# A minibinder against a YgjP-like metallopeptidase domain

## The starting design

The target is a YgjP-like metallopeptidase domain-containing protein from Actinomycetes, and the binder has 82 residues.

Target sequence: MAARNNNSDNNSDSTSAGNSGGRRPGGAPGAVPAVTPLTTADGAPVVVRRSARRRRTVAAFWEDGTAVVAIPASFSRAQEREWVHRMLEKLRLQGARGPRGSGRRRPRSDADLAAHAAVLSAKYLGGRAVPSSVRWVTNQNSRWGSATPSEGTIRLSTKLQPMPQWVIDYVLLHELAHLLVAGHDAAFWRLLAAYPETERAKAFLEGVSFATSRGLGPGGGYDEAPDGTEIPAGAN

Starting binder: MSEELKSIIEELSSLDLDEYLEKGIVEEFRFKFLKKPYIFLILIDSVIFTNSDGNEYEFDYEEFKEFLKLFIKSLIREEEEQ

The two are predicted to dock like this:
Amino acid sequence: MAARNNNSDNNSDSTSAGNSGGRRPGGAPGAVPAVTPLTTADGAPVVVRRSARRRRTVAAFWEDGTAVVAIPASFSRAQEREWVHRMLEKLRLQGARGPRGSGRRRPRSDADLAAHAAVLSAKYLGGRAVPSSVRWVTNQNSRWGSATPSEGTIRLSTKLQPMPQWVIDYVLLHELAHLLVAGHDAAFWRLLAAYPETERAKAFLEGVSFATSRGLGPGGGYDEAPDGTEIPAGAN
Amino acid sequence: MSEELKSIIEELSSLDLDEYLEKGIVEEFRFKFLKKPYIFLILIDSVIFTNSDGNEYEFDYEEFKEFLKLFIKSLIREEEEQ
């Protein structure tokens, strides 16, 4: 009898709803945070946009530091809450994944790098930094990255490729910010302040430069620690 | 061809992958056809397809464009065989 096997004990859990004893003394575990879908896990604002033209799709993207989730106008409030949560997680994972959808993957091609730059620009710079090209270069020994704002071009040293993704992200975001702000003044650092790994990445790159330079002999550590317009490449 | 299938094909055929790449859009398109669920998750420079058995396949955009042609043909053939 297929019907009995299908139904026999599936409904046994309904008793949890009928607890007539009322209160549980164990306190409220805060099973669901009261956080509405108005902020991301990182505290960025969230806006839900409903569209009558959407039937089968939900989209998420960054717009001026705000996470936008676009849903069908026909969604119930329950569907909205579920889908907003789901899509914000996917947007977060895209920012961490790099090409091919793995957090361990690093952009290896110019296309991968350009795609990743678009994600970083959307997430941290409101999509305002739109380079005309982003490329890996091998002939950039004096710096980790460079930008030519008048042409909208960005170049990153291939020496970054074995480094952690959060270091590569920092360098790329640094160069993207130069398309918007020319110097390293307060406006520039305000743009980078949104990236939580900025200080960690700077320290990592300084450590790499130190290890490769071997030039920290007597004389101290003022071997051009510039307030500088570019991130120093390794000594070689 | 049913109106349901026509609508699905129109939505799949209207994807502008260059726009997704340029704007960093994450988009999920999901539907059922002949009671079988399908999911396309469009990410920057890749698409993850989930078939009716729940198996996931990851494509770059060029692979996806070719896959999509075959997938649409398979839906049409499956409906004609009903």

All structures here are computed, and each change's effect is inferred from the modelled interface rather than measured.

The binder's first strand pairs with the target, with Val26, Glu28 and Arg30 making backbone hydrogen bonds to target Ala60, Val58 and Arg56. Their side chains rest on a target helix bearing Trp83, Met87 and Lys90. From the binder's first helix, Ser7, Ile8 and Glu11 gather around target Arg56. Each mutant is compared with the parent sequence, meaning the best design so far.

## The paired strand and nearby loops

F29M+I44P+N55D+E63D in the binder is expected to raise affinity for the target. On the paired strand, binder Met29 covers target Arg56 and Thr57 as phenylalanine did. In a binder loop, Pro44 still touches target Gln94 but loses a backbone hydrogen bond to it, while neither new aspartate makes a firm contact. The pose shifts, and the contacts do not explain the gain. All four substitutions enter the parent sequence.

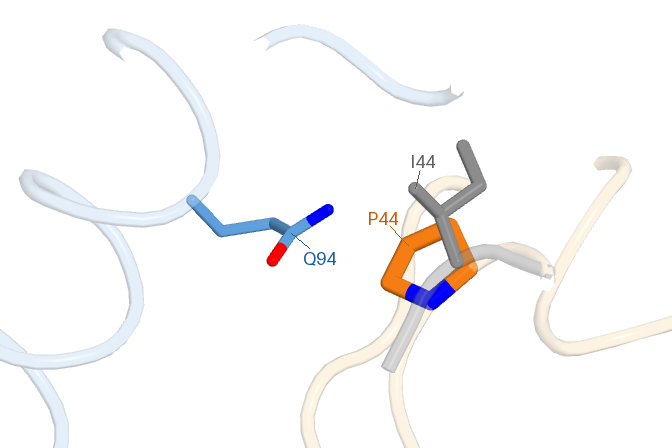
I44P beside target Gln94, with the old binder overlaid on the new pose, the old side chain gray, the new one orange and the target blue. Dashes in these pictures mark polar contacts in a single prediction; a bond that most other predictions lack is treated as absent in the text.

The prediction for E11Q+L15N+E28Y+K73L is strongly unfavorable. The binder adopts a different pose, in which Gln11 and Tyr28 have no stable partners. The glutamates they replace formed salt bridges with target Arg56 and Lys90, so lost charge pairing is a plausible cause. Binder position 15 stays out of contact, and position 73 still touches target Leu216.

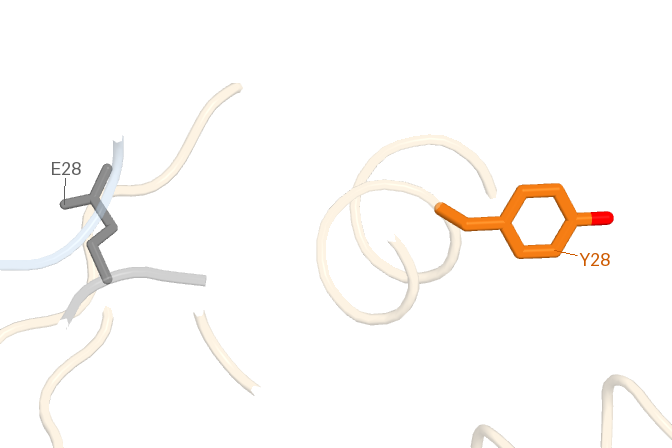
E28Y, with the old binder overlaid on the new pose and no target residue near enough to draw.

For the E19V+P44V mutant, modelled binding is much worse, and no reliable pose emerges. Binder Glu19, in the second helix, had no steady contact, while Pro44 lay against target Gln94. Proline may restrain that loop usefully, but the two substitutions cannot be separated.

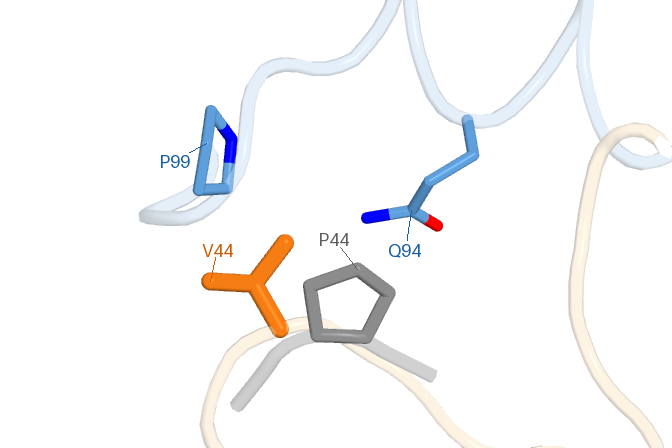
P44V placed on the parent's pose, near target Gln94 and Pro99.

G24E+R30E improves predicted binding. Binder Arg30 sat close to target Arg86, like charge against like. Glu30 forms a salt bridge there instead, keeping the strand pairing and the contact with target Trp83, and in the shifted pose binder Glu28 also reaches Arg86. Loop position 24 only grazes the target before and after, so the charge reversal is the likelier cause. Both substitutions are carried forward.

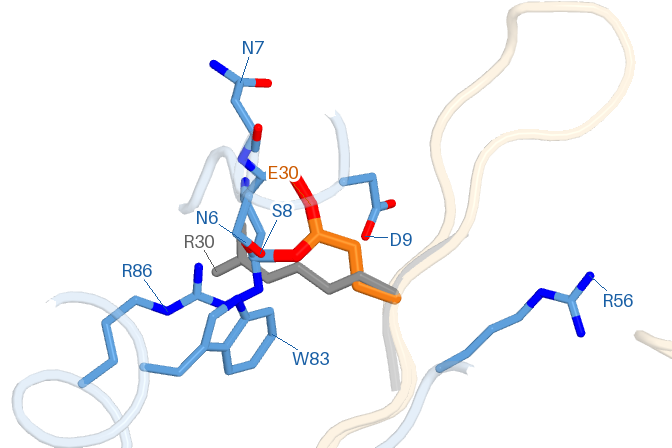
R30E with target Arg56, Trp83 and Arg86, the old binder overlaid on the new pose.

## The fourth strand and third helix

Y57S+E78A is expected to raise affinity. On the binder's fourth strand, Tyr57 had no stable contact, whereas Ser57 brushes target Ala111, Asp112 and Ala115. The pose shifts, bringing binder Asp55 onto Ala111 and Phe59 onto Ala115, although Glu58 loses its salt bridge to target Arg97. A small side chain may let this strand settle closer; binder position 78 remains out of contact. This mutant becomes the parent sequence.

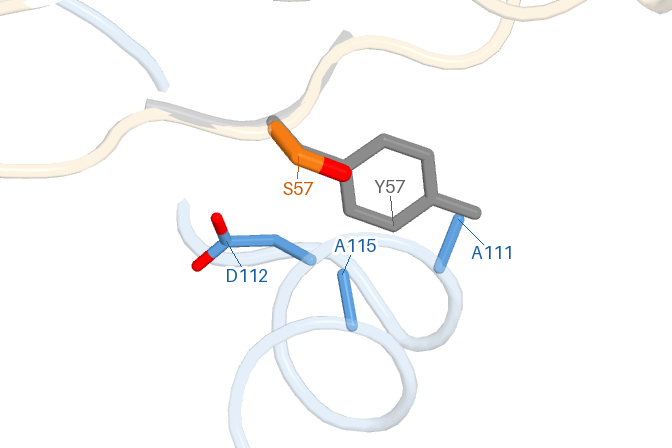
Y57S beside target Ala111, Asp112 and Ala115, the old binder overlaid on the new pose.

E4Q+L70N is computed to be unfavorable. Leu70, in the binder's third helix, lay on a nonpolar patch formed by target Ala118, Val119 and Ala122. Asparagine, polar and poorly suited to that surface, makes no lasting contact. Binder Glu4 gives up only a glancing touch on target Arg56, so the leucine is probably the greater loss.

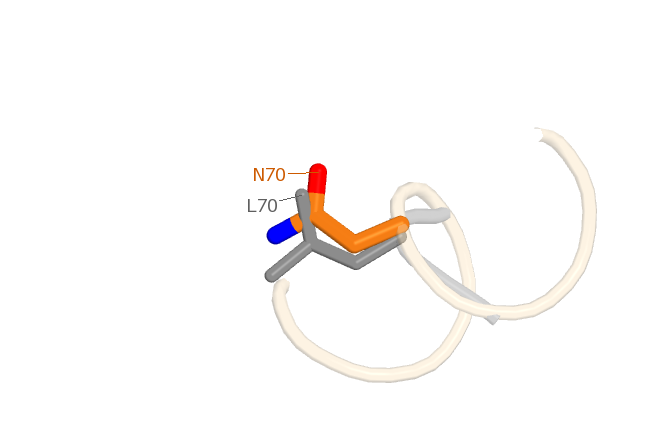
L70N, with the old binder overlaid on the new pose and no target residue within drawing range.

## Around the target's basic side chains

The E11D+S57E mutant is predicted to bind worse. Binder Asp11 forms salt bridges with target Arg55 and Arg56, but the shorter side chain loses glutamate's hydrogen bond to the Arg56 backbone and its contact with Thr57. Binder Glu57 loses serine's light contacts, perhaps disfavored by its size or by target Asp112. Reach may matter at position 11 as well as charge.

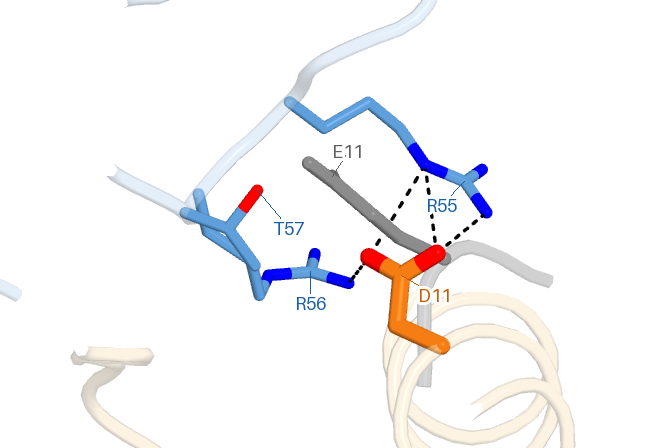
E11D with target Arg55, Arg56 and Thr57.

E28M+S57Q sharply impairs modelled binding. Binder Met28 preserves the strand pairing and still lies on target Trp83 and Met87, but cannot form the salt bridges to Arg86 and Lys90. With Gln57, the binder's fourth strand also loses contacts to target Ala111, Ala115 and His116. Either change could account for the drop.

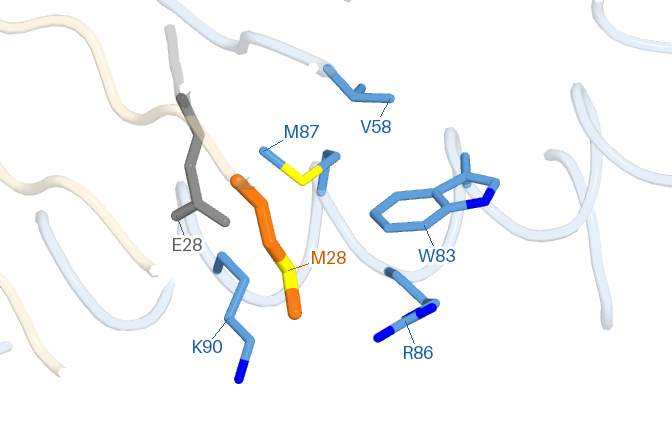
E28M among target Val58, Trp83, Arg86, Met87 and Lys90.

E11R+E62R is expected to lower affinity greatly. Binder Arg11 loses all of glutamate's contacts, and neighboring Ser7 loses its hydrogen bonds to target Arg55 and Arg56. In the binder's third helix, Arg62 puts a positive charge near target Lys123. Repulsion at both sites is a reasonable inference.

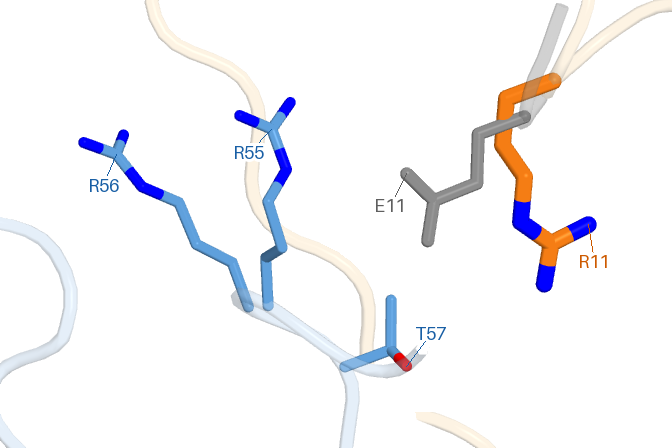
E11R with target Arg55, Arg56 and Thr57.

The prediction for E11R+E28R+M29W+E62K is strongly unfavorable, with no dependable pose. Three binder glutamates that faced target Arg56, Arg86, Lys90 and Lys123 turn positive, probably replacing attraction with repulsion. Any effect of the bulky tryptophan at binder position 29 is obscured.

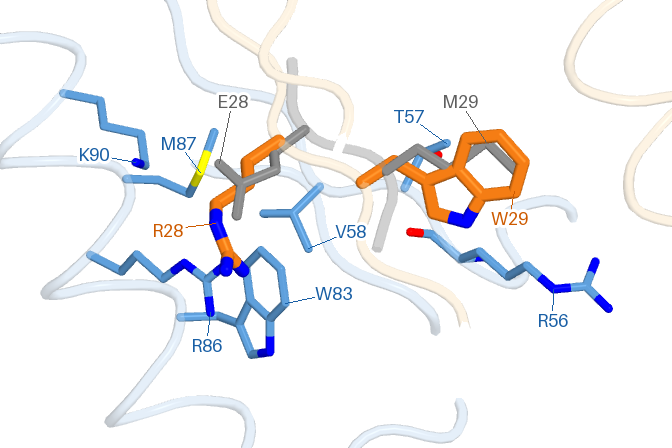
E28R and M29W placed on the parent's pose, near target Arg56, Trp83, Arg86 and Lys90.

## The helical patch and the strand contacts

For E62L+E66Q, computed binding is worse. Binder Leu62 loses glutamate's faint contact with target Lys123, while Gln66 still lies against Val119, Ala122 and Lys123. With packing so little altered, removing two negative charges near the lysine may be the cost, although neither formed a salt bridge.

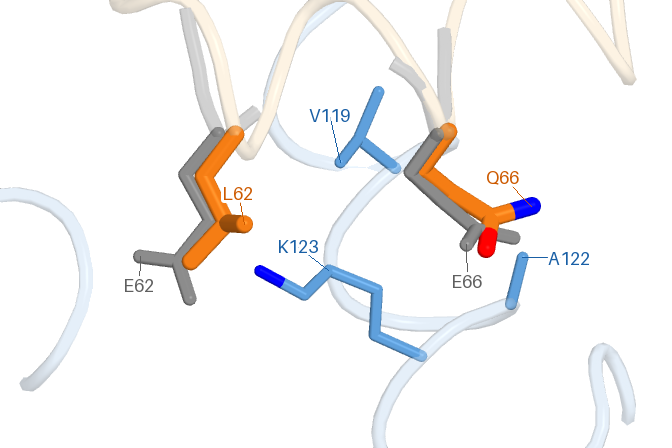
E66Q and E62L beside target Val119, Ala122 and Lys123.

E30L+E66V severely impairs predicted binding, and the binder docks differently. Its Leu30 retains none of glutamate's links to target Arg56, Trp83 and Arg86. Binder Val66 leaves the helical patch and only skims target Pro162, Pro164 and Phe204. Added hydrophobicity apparently cannot replace these acidic contacts.

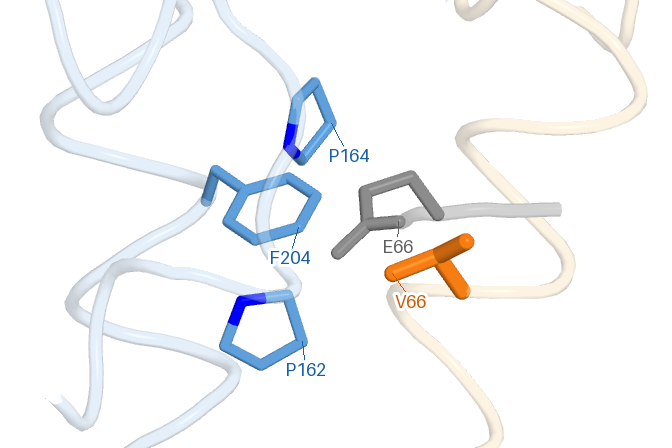
E66V near target Pro162, Pro164 and Phe204, the old binder overlaid on the new pose.

E30F+E56H is expected to lower affinity greatly. Binder Glu30 and Glu56, on separate strands, paired with target Arg86 and Arg106. In the new, different pose, neither replacement has a steady partner. Phenylalanine might seem a match for target Trp83, but the modelled complex shows no such stacking.

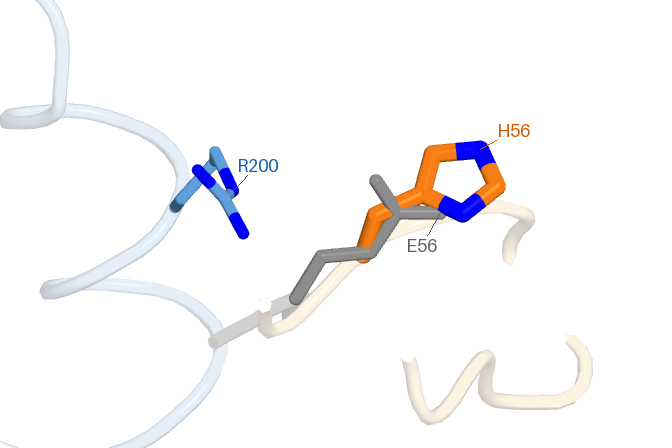
E56H near target Arg200, the old binder overlaid on the new pose.

I8D+E11Q is computed to be strongly unfavorable. In the binder's first helix, Asp8 trades isoleucine's packing on target Arg56 for a salt bridge, while Gln11 loses its own bridge and only grazes Arg55 and Thr57. Binder Ser7 and Met29 also lose hold of Arg56. This arginine seems to need a fitted surround as well as a nearby charge.

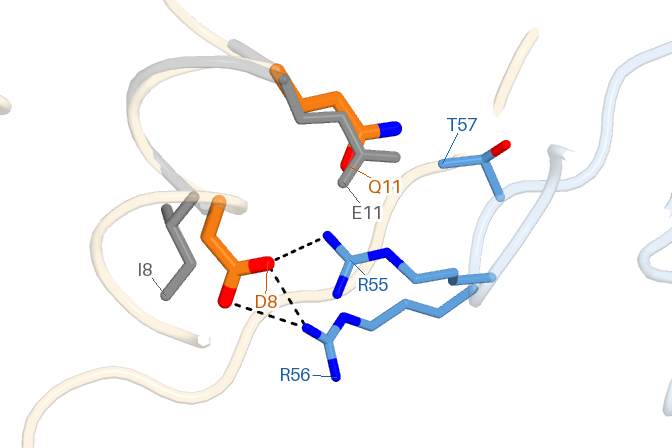
E11Q and I8D with target Arg55, Arg56 and Thr57, the old binder overlaid on the new pose.

The M29L+E56R+E66Q+L70V mutant is predicted to bind much worse. Binder Arg56 forfeits glutamate's salt bridge to target Arg106. Packing also changes: binder Leu29 loses target Arg56, Gln66 keeps only Val119, and the shorter Val70 loses Val119 while picking up Val130. The damage may be spread across several sites.

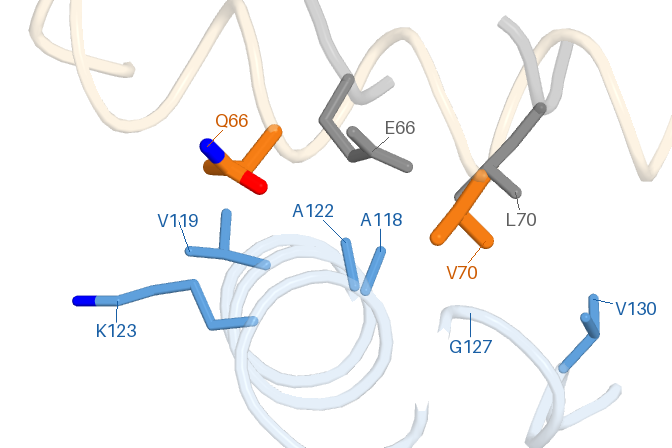
L70V and E66Q near target Ala118, Val119, Ala122, Lys123 and Val130.

E28Q+M29L+E56Y+F59Y sharply impairs modelled binding. Binder Gln28 keeps glutamate's shape, strand pairing and packing, but loses both salt bridges, and Leu29 retains methionine's contacts. On the binder's fourth strand, Tyr56 loses target Arg106, and Tyr59 loses Ala115 and His116. Missing charges probably contribute, and the added hydroxyl at 59 may fit poorly.

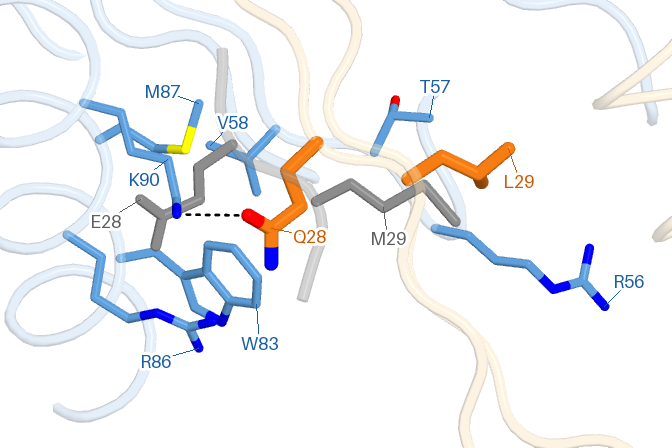
E28Q and M29L near target Arg56, Thr57, Trp83, Arg86 and Lys90.

Y20I+E24G+E30R+L70V is expected to lower affinity. Restoring arginine at binder position 30 preserves strand pairing but again sets a positive charge beside target Arg86. Binder Val70 only skims the patch that leucine covered, while contacts at positions 20 and 24 are unchanged. Repulsion and looser packing are both plausible causes.

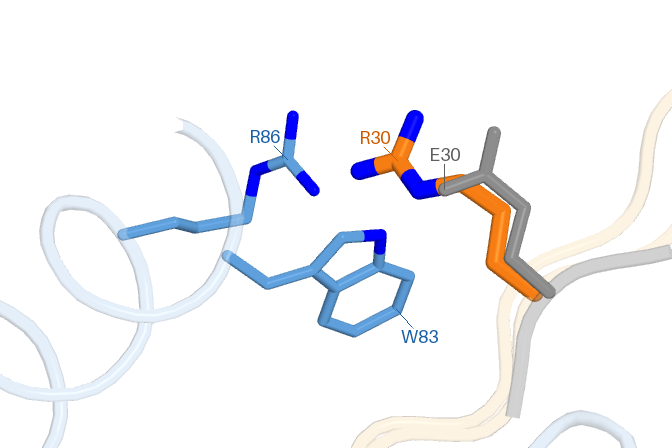
E30R with target Trp83 and Arg86.

The prediction for E11Q+V26A is strongly unfavorable. Binder Gln11 loses its hold on target Arg56 and Thr57, and Ser7 loses its hydrogen bonds too. On the paired strand, binder Ala26 keeps the backbone bond to target Ala60 but no longer reaches Leu91 and Gln94. Backbone pairing alone appears insufficient.

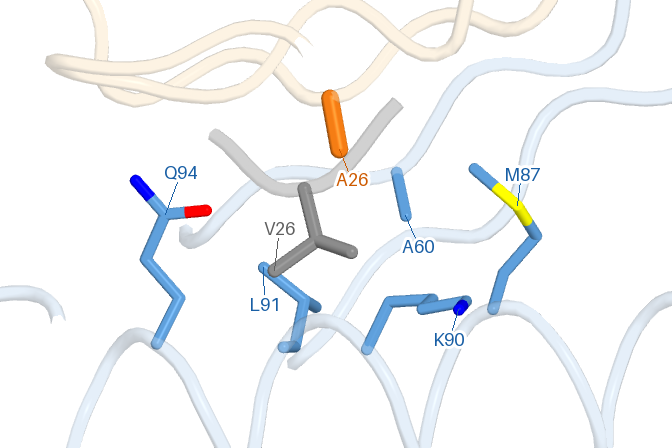
V26A among target Ala60, Met87, Lys90, Leu91 and Gln94.

## What the target asks of a binder

The best design carries F29M+I44P+N55D+E63D, G24E+R30E and Y57S+E78A. It is predicted to bind far better than the starting design, with a confidently modelled interface.

Final binder: MSEELKSIIEELSSLDLDEYLEKEIVEEMEFKFLKKPYIFLILPDSVIFTNSDGDESEFDYEDFKEFLKLFIKSLIRAEEEQ

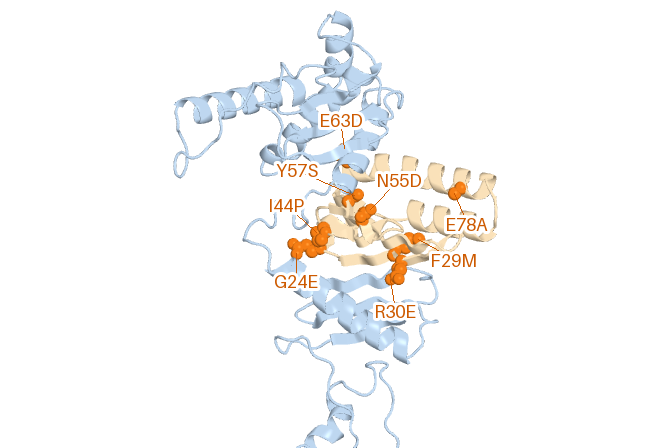
The final complex, with the target pale blue, the binder pale orange and side chains that differ from the start as orange spheres.

Every mutant combines substitutions, so individual preferences remain inferences. The predictions favor a strand paired with target residues 56 to 60 and flanked by acidic side chains. Binder Glu11 meets target Arg56, Glu28 meets Arg86 and Lys90, Glu30 meets Arg86, and Glu56 meets Arg106. Binder Glu27 and Asp63 add salt bridges to target Arg54 and Lys123.

They also favor close packing: binder Ile8 and Met29 on target Arg56, Val26 on Leu91, and Pro44 on Gln94. Along the target helix from Ala111 to Lys123, the preferred binder has a small serine at 57, phenylalanine at 59, glutamates at 62 and 66, and leucine at 70.

The changes the predictions argue against are neutral or positive replacements for the binder's glutamates at 11, 28, 30 and 56, shorter side chains at 11, 26 and 70, and larger ones at 57.